The starting design is a minibinder of 63 residues, built from three helices and set against a DUF306 domain-containing protein from Hymenobacter. All the structures here are computed, and every change in binding is a prediction rather than a measurement.

The target sequence is: MALLGSCKKEESSSSIQRTRWMLVQVEDFPVTLSSYSPTFSSYIQFNTDSKTEGLAPCNSFGGTYVLGTGTQLRITQQASTRTTCAAQNIEDRYLNALPRTTRYEISGRELRLFDAATPTPILVFSAAD

The starting design is: QTLEEEFLRLKKEFVKAMLIVQKLSPKVQKFSEEQIDKIANKYSIDELKEYIAYLKEFIKENQ

Co-folded model of the target and the binder:
């Protein structure tokens, strides 16, 4: 009875760890997934050794993260390179949102990060192909 | 051009660009024109200039 009909069709590619999460939205501003521009290649990855790695529009960055109970997430001690570029304000909003994150939601190929106060996501990512 | 006049001009340009991007990209969250206008009120002139340039580059690449 328990073997019938449930599991494989709804296989989730939605593990937060190991997936490269491509940035698609910073607060209310869309960031596109264009393959043309490095500005559109921003991402974060949550590695199994509790380290983050990523690209922002102007800089690379990395640090640590902690998964709590349920969907609790802390992104901590992020350090970045210090180059300026044309998308500096997008980068600043992105990198400043990371330490504000308290929880996440995954739905299909989409990762949403939230701060403590609001029901709307502060960052949205899509799983890389 | 006064700062207020410049802000209003940039806001109109931002709203137009956002609406076009939302039509071109199914992955972008869709906001109404009214919602985009309210969003733009939160930005500085410097941010609007950067964001408009970003949106225009996307539009150029995806038309």
């Amino acid at each position: 009875m328990a073997l019938l009909g449930s599991c494989k069709k709804e296989e989730s590619s939605s593990s937060i760890q190991r997936t490269r999460w491509m940035l698609v939205q910073v607060e209310d501003f869309p960031v596109t997934l264009s393959s043309y521009s490095p500005t559109f290649s921003s991402y974060i990855q949550f590695n199994t050794d509790s380290k983050t790695e990523g690209l922002a529009p102007c800089n690379s960055f990395g640090g640590t993260y902690v998964l709590g109970t349920g969907t609790q997430l802390r992104i901590t001690q992020q350090a970045s390179t210090r180059t300026t570029c044309a998308a500096q304000n997008i980068e600043d909003r992105y990198l400043n949102a990371l330490p504000r994150t308290t929880r996440y939601e995954i739905s299909g190929r989409e990762l949403r990060l939230f701060d403590a106060a609001t029901p709307t996501p502060i960052l949205v990512f899509s799983a890389a192909d | 051009q006064t700062l207020e006049e410049e802000f209003l001009r940039l806001k109109k340009e931002f709203v137009k660009a956002m609406l076009i991007v939302q039509k071109l990209s199914p992955k972008v969250q869709k906001f109404s024109e009214e919602q985009i206008d309210k969003i733009a009120n939160k930005y500085s002139i410097d941010e609007l200039k950067e964001y408009i340039a970003y949106l225009k580059e996307f539009i150029k690449e995806n038309q």

The binder's third helix supplies much of the interface. Its Y51, Y54 and L55 gather around the target's F29, while its E47 and E50 meet the target stretch from A86 to R93. Farther along, its F58 touches the target's T32 and its E61 hydrogen bonds to the target's S34. From the first helix, binder F14 and M18 rest against target F29 and P30 respectively, and from the second, binder K42 forms a salt bridge with target D28. Each step makes one replacement in the running best, which at first is this design.

What happens with Y to L at position 43, in the loop before the binder's third helix?

Result: The variant is predicted to bind worse. Binder Y43 lies against the target's R93, and with leucine the complex cannot be modelled reliably. A flat aromatic ring is a good partner for arginine's flat, charged end, and a short, branched side chain probably cannot stand in for it. Tyrosine stays.

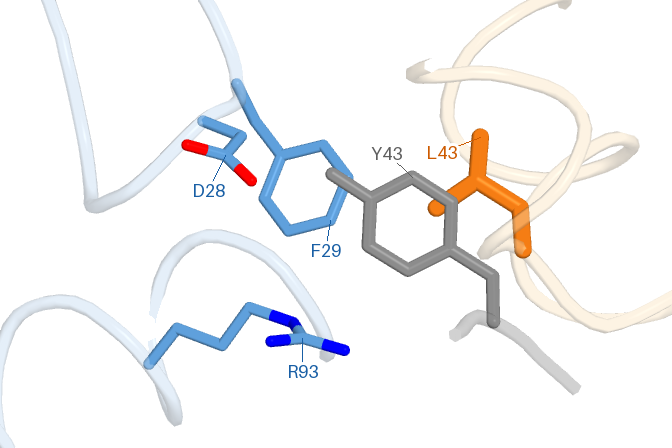
Y to L at position 43 near target D28, F29 and R93, with the old side chain in gray, the new one in orange and target residues in blue. Each close-up shows one of several predicted models, with close polar atoms joined by dashes; the text counts only contacts that most of the models share.

How does Y to H at position 51, in the third helix, fare?

Result: Predicted affinity is much lower. Binder Y51 touches the target's F29, N89 and I90 and hydrogen bonds to its R93, whereas the histidine variant has no dependable placement. Histidine is smaller and more polar, so it likely makes a poor filling between the greasy side chains of target F29 and I90. The running best is unchanged.

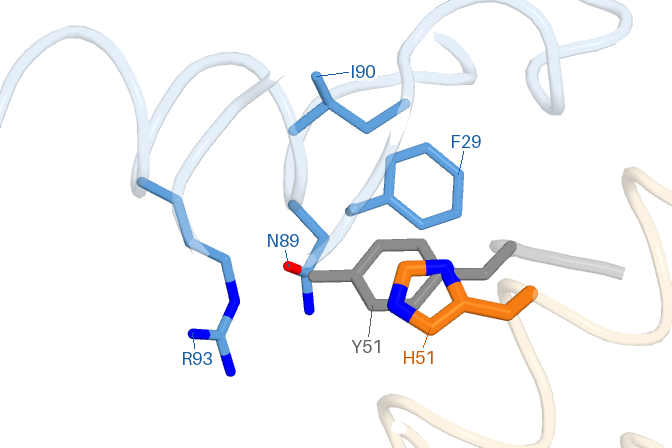
Y to H at position 51, with target F29, N89, I90 and R93.

What about Y to F at position 54, also in the third helix?

Result: This variant is expected to be a much stronger binder. The tyrosine contacts the target's F29, V31, T39, F40 and I90. Phenylalanine keeps F29 and V31, leaves the others and picks up the target's L33. Only a hydroxyl has been removed, and that group had no hydrogen bond to the target, so the site may prefer a less bulky, wholly nonpolar occupant. The design with F54 becomes the running best, and its contacts, which differ somewhat from those at the start, are now the reference.

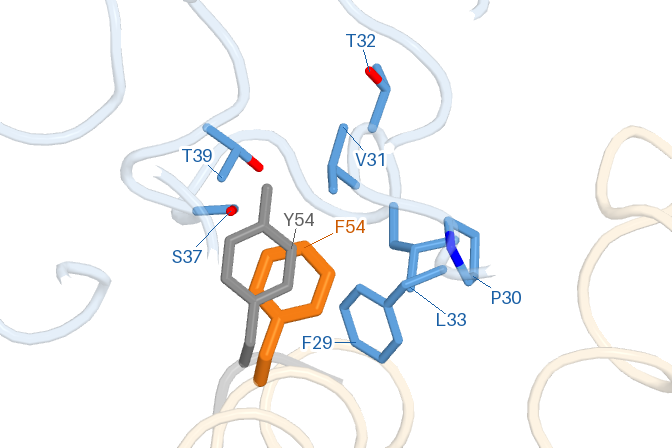
Y to F at position 54, with target residues including F29, V31, L33 and T39.

What does F to D at position 14, in the first helix, do?

Result: The modelled interaction gets far weaker. Binder F14 rests against the target's F29, and with aspartate no convincing complex emerges. The replacement removes a hydrophobic ring and brings a negative charge to a nonpolar contact, close to the target's acidic D28. Either could account for the loss, and F14 is kept.

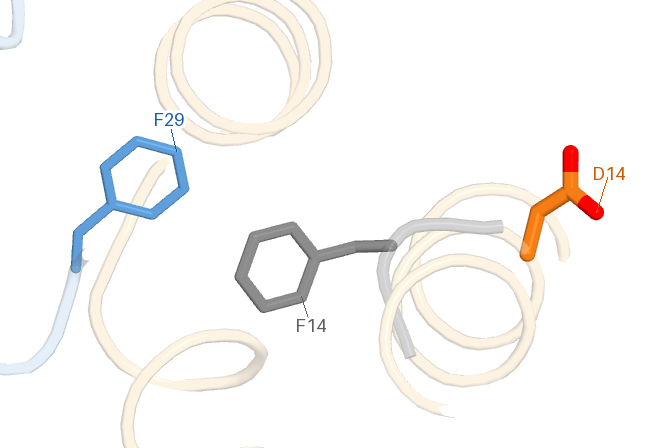
F to D at position 14 beside target F29, with the variant laid onto the earlier design's pose.

Where does Y to F at position 51, in the third helix, lead?

Result: It underperforms in silico. Both rings touch the target's F29, N89 and I90. Elsewhere, binder M18 loses contact with target F29, and binder E61 loses its hydrogen bond to target S34. It is tempting to blame a broken bond to the target's R93, but Y51 no longer makes that bond in the running best. The local contacts do not explain the result, though the distant losses suggest a subtle change in how the binder sits. Y51 remains.

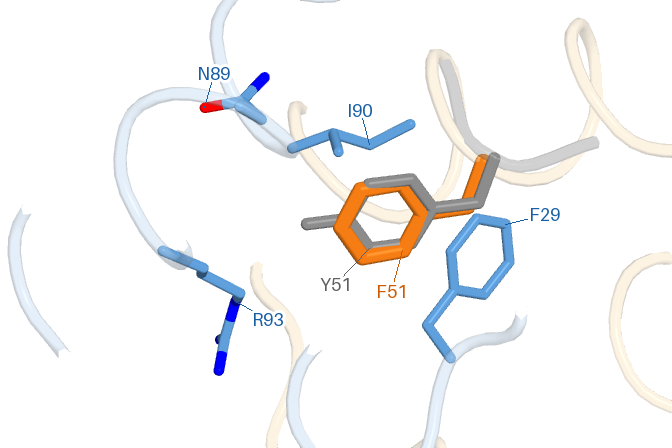
Y to F at position 51, shown with target F29, N89, I90 and R93.

How does the design respond to F to Y at position 14, in the first helix?

Result: Predicted affinity is lower. The ring gives up the target's F29 and instead lies against its D28, forming a hydrogen bond there. Binder Y43 also gains a hydrogen bond to target D28, and binder F31 reaches target T120. Meanwhile binder M18 comes away from target F29, and binder E50 loses both its contact with target A87 and its bond to the backbone of target N89. The new polar contacts apparently do not repay these losses. Together with the aspartate, this suggests that position 14 is best left nonpolar, and phenylalanine stays.

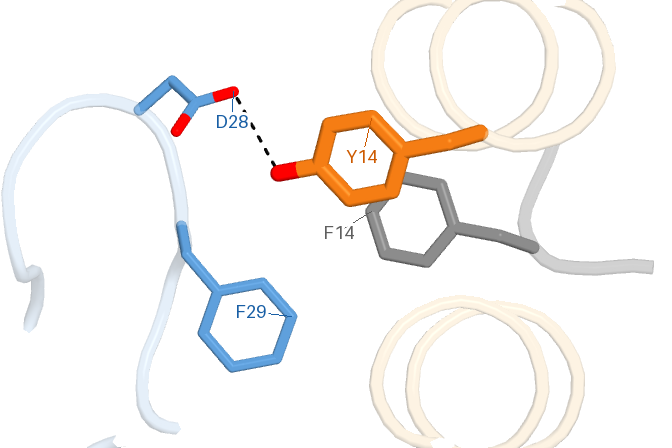
F to Y at position 14, with target D28 and F29.

What follows from L to F at position 55, in the third helix?

Result: The variant is predicted to bind far worse. Binder L55 is one of the side chains surrounding the target's F29, and phenylalanine leaves the binder's placement uncertain. Both residues are hydrophobic, so shape is the likelier problem: a larger, rigid ring may crowd an already well-filled cluster. Leucine is retained.

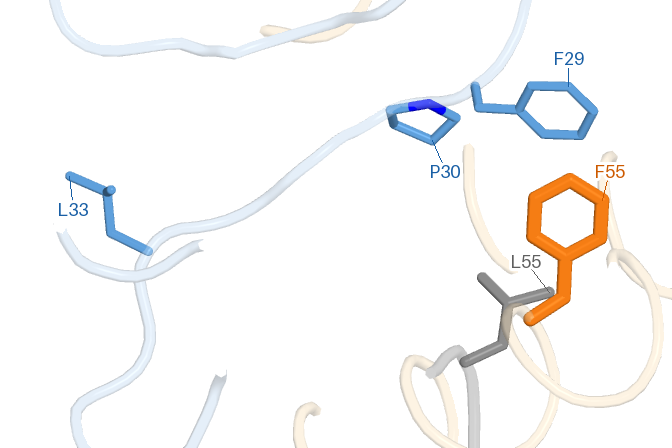
L to F at position 55, with target F29, P30 and L33.

What is the effect of K to R at position 42, in the second helix?

Result: A much weaker binder is expected. Binder K42 forms the salt bridge with the target's D28, and the arginine variant gives no trustworthy model of the complex. The positive charge is preserved, so charge alone does not seem to be enough. Arginine's broader end may not fit where lysine's compact tip does. K42 stays.

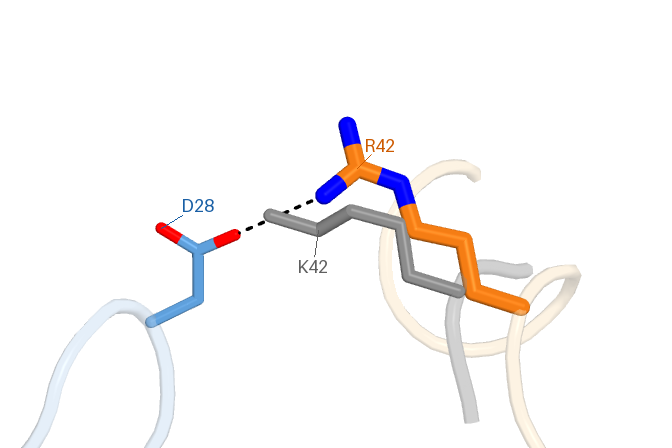
K to R at position 42, with target D28.

How does F to Y at position 31, in the loop after the first helix, compare?

Result: Predicted affinity is about the same. Binder F31 lies against the target's D28, and tyrosine keeps that contact while adding a hydrogen bond to it. A hydroxyl and a carboxylate both give up bonds to water in order to pair, which may leave little net gain. The running best keeps F31.

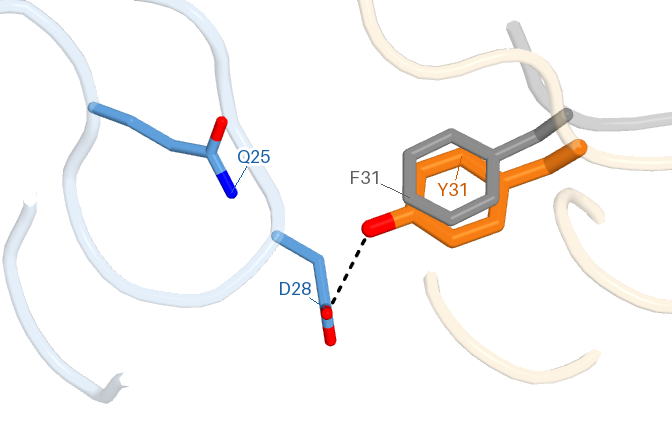
F to Y at position 31, with target Q25 and D28.

What comes of E to D at position 50, in the third helix?

Result: The modelled interaction gets much weaker. Binder E50 touches the target's A87 and N89, and hydrogen bonds both to N89 itself and to the backbone of N89 and I90. With aspartate, the complex is not predicted with any assurance. Backbone groups have little freedom to move toward a partner, so a side chain one carbon shorter probably falls short of them despite carrying the same charge. Glutamate remains.

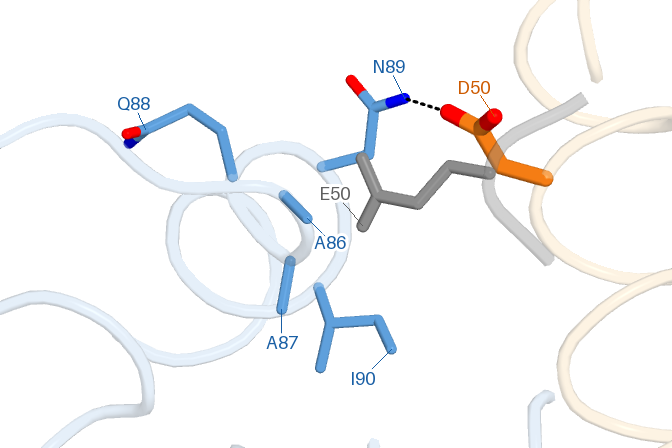
E to D at position 50, with the target stretch from A86 to I90.

And D to E at position 46, near the start of the third helix?

Result: It underperforms in silico by a wide margin. Binder D46 hydrogen bonds to the target's N89, which the longer glutamate only grazes. Other contacts rearrange as well: binder F54 and F58 leave target L33 for target I90 and T32 respectively, and binder M18 loses target F29. The extra length seems to spoil a short-range bond and may unsettle the rest of the interface. D46 is kept.

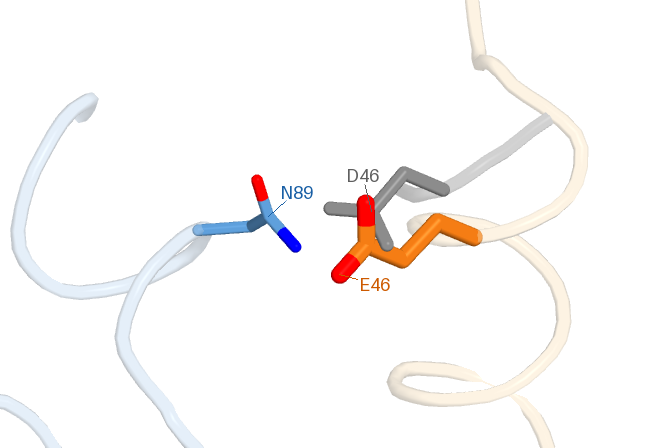
D to E at position 46, with target N89.

What happens with V to Y at position 21, in the first helix?

Result: Predicted affinity is far lower. Binder V21 sits against the target's L33, a simple meeting of aliphatic side chains, and the tyrosine variant finds no reliable position on the target. There is plausibly no room here for a large ring with a polar tip. Valine stays.

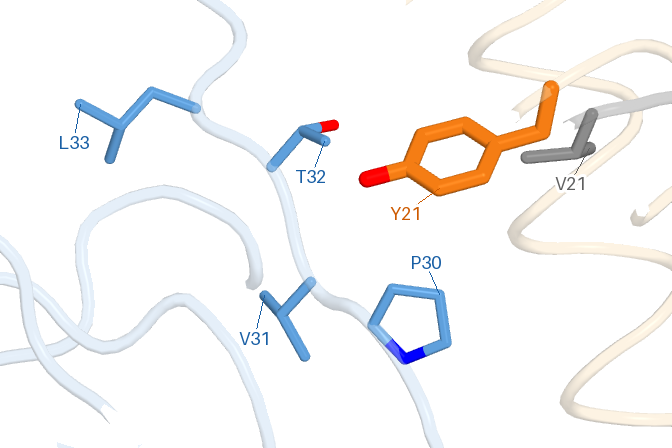
V to Y at position 21, with target P30, V31, T32 and L33.

How does E to S at position 50, in the third helix, turn out?

Result: This variant is expected to be a far weaker binder. In place of binder E50 and its hydrogen bonds to the target's N89 and I90, serine offers only a short, uncharged hydroxyl, and the modelled arrangement becomes doubtful. Aspartate and serine both lack glutamate's reach, which suggests that length matters at this position. E50 is retained.

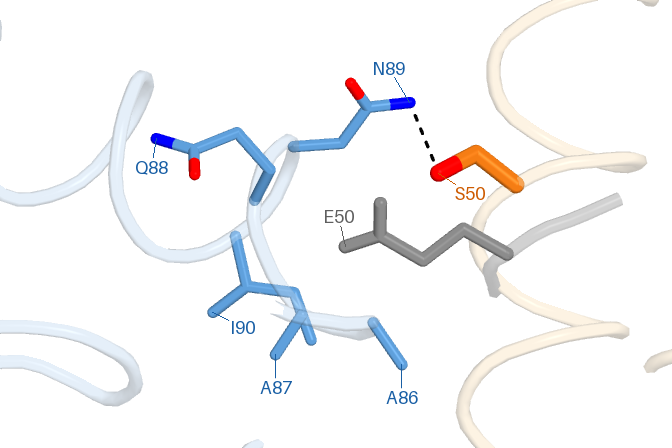
E to S at position 50, with target A86, A87, Q88, N89 and I90.

What does F to L at position 58, in the third helix, bring?

Result: The variant is predicted to bind much worse. In the running best, binder F58 rests against the target's L33. Leucine keeps that contact and adds the target's F40, but the whole binder shifts. Binder S25 and V28 now touch target L33, and binder F54 trades that residue for target I90. Binder M18 loses target F29, and binder E61 loses its bond to target S34. The larger ring may act as a prop that holds the binder in a more favorable position, so the added contacts need not mean a better fit. F58 remains.

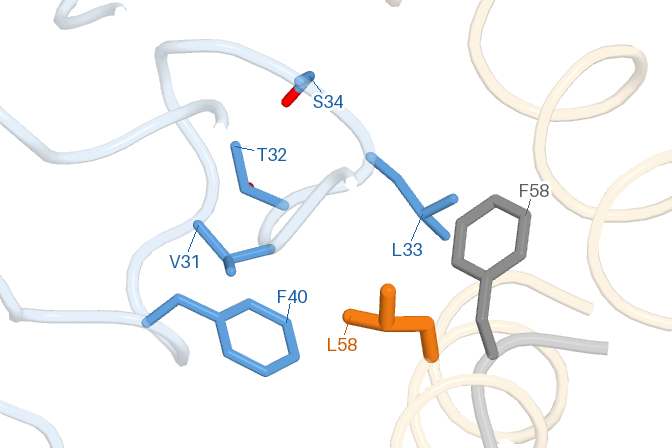
F to L at position 58, with target V31, T32, L33, S34 and F40.

What about D to Y at position 46, near the start of the third helix?

Result: The modelled interaction gets far weaker. Binder D46, with its hydrogen bond to the target's N89, gives way to a bulky ring, and no credible complex results. Glutamate keeps the charge and tyrosine drops it, yet both fare poorly, so the common fault is probably their greater size. Aspartate stays.

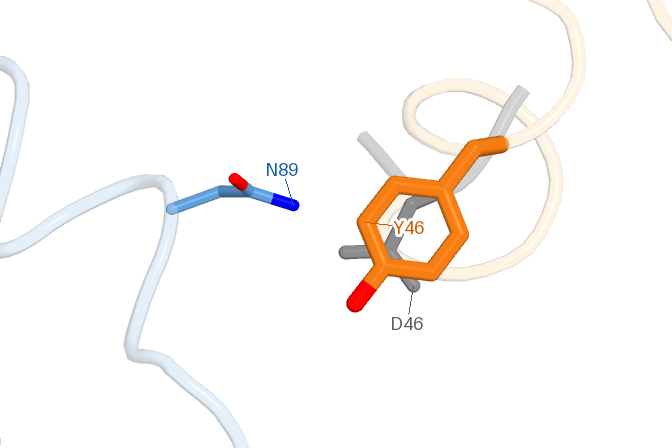
D to Y at position 46, with target N89.

How does F to I at position 54, in the third helix, fare?

Result: It outperforms the running best in silico by a large margin. Binder F54 touches the target's F29, V31 and L33, while isoleucine touches only F29, so the contacts alone do not explain the gain. From tyrosine to phenylalanine to isoleucine, the side chain shrinks and predicted affinity rises. A compact hydrophobic residue may let its neighbors settle more comfortably against the target. I54 is carried forward.

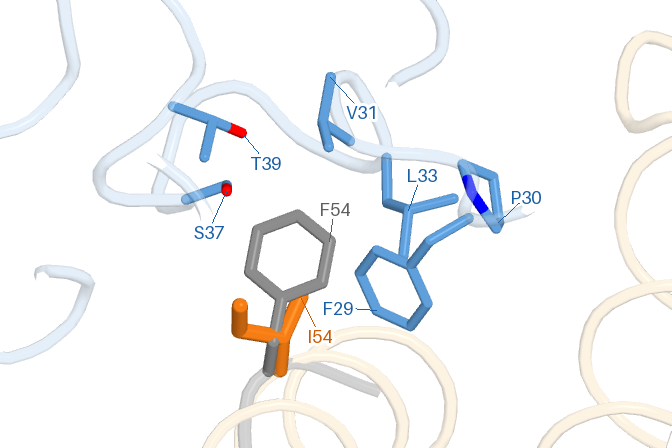
F to I at position 54, with target residues including F29, V31 and L33.

That design is the best overall. It differs from the start only by Y to I at position 54, is predicted to bind far better, and has a confidently modelled interface.

Its sequence is: QTLEEEFLRLKKEFVKAMLIVQKLSPKVQKFSEEQIDKIANKYSIDELKEYIAILKEFIKENQ

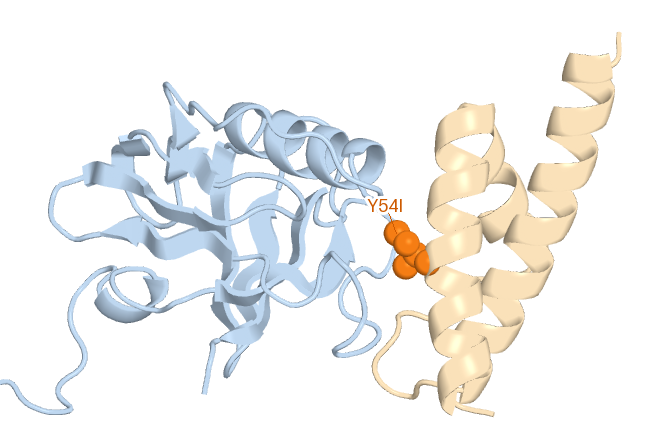
The whole final complex, with the target in pale blue, the binder in pale orange and the side chain that differs from the start as orange spheres.

So what does this target want from a binder? The predictions favor a closely fitted hydrophobic cluster around the target's F29, formed by binder F14, M18, Y51, I54 and L55. Within it they prefer a compact, nonpolar side chain at position 54, phenylalanine at 14, tyrosine at 51 and leucine at 55. Near the target's L33, they favor the full ring of binder F58 and a small residue such as valine at position 21.

Around that cluster, the predictions favor polar side chains of the right length: binder E50 reaching the backbone of target N89 and I90, the short aspartate at binder position 46, and binder K42 paired with target D28. The target's R93 is met by the ring of binder Y43 and by a salt bridge from binder E47, although the latter was never varied. Binder position 31 accepts either phenylalanine or tyrosine. What the predictions discourage is polarity at position 14, extra bulk at 21, 46, 54 or 55, shorter side chains at 43, 50 or 58, and the assumption that keeping a charge or adding a hydrogen bond is enough to make a good fit.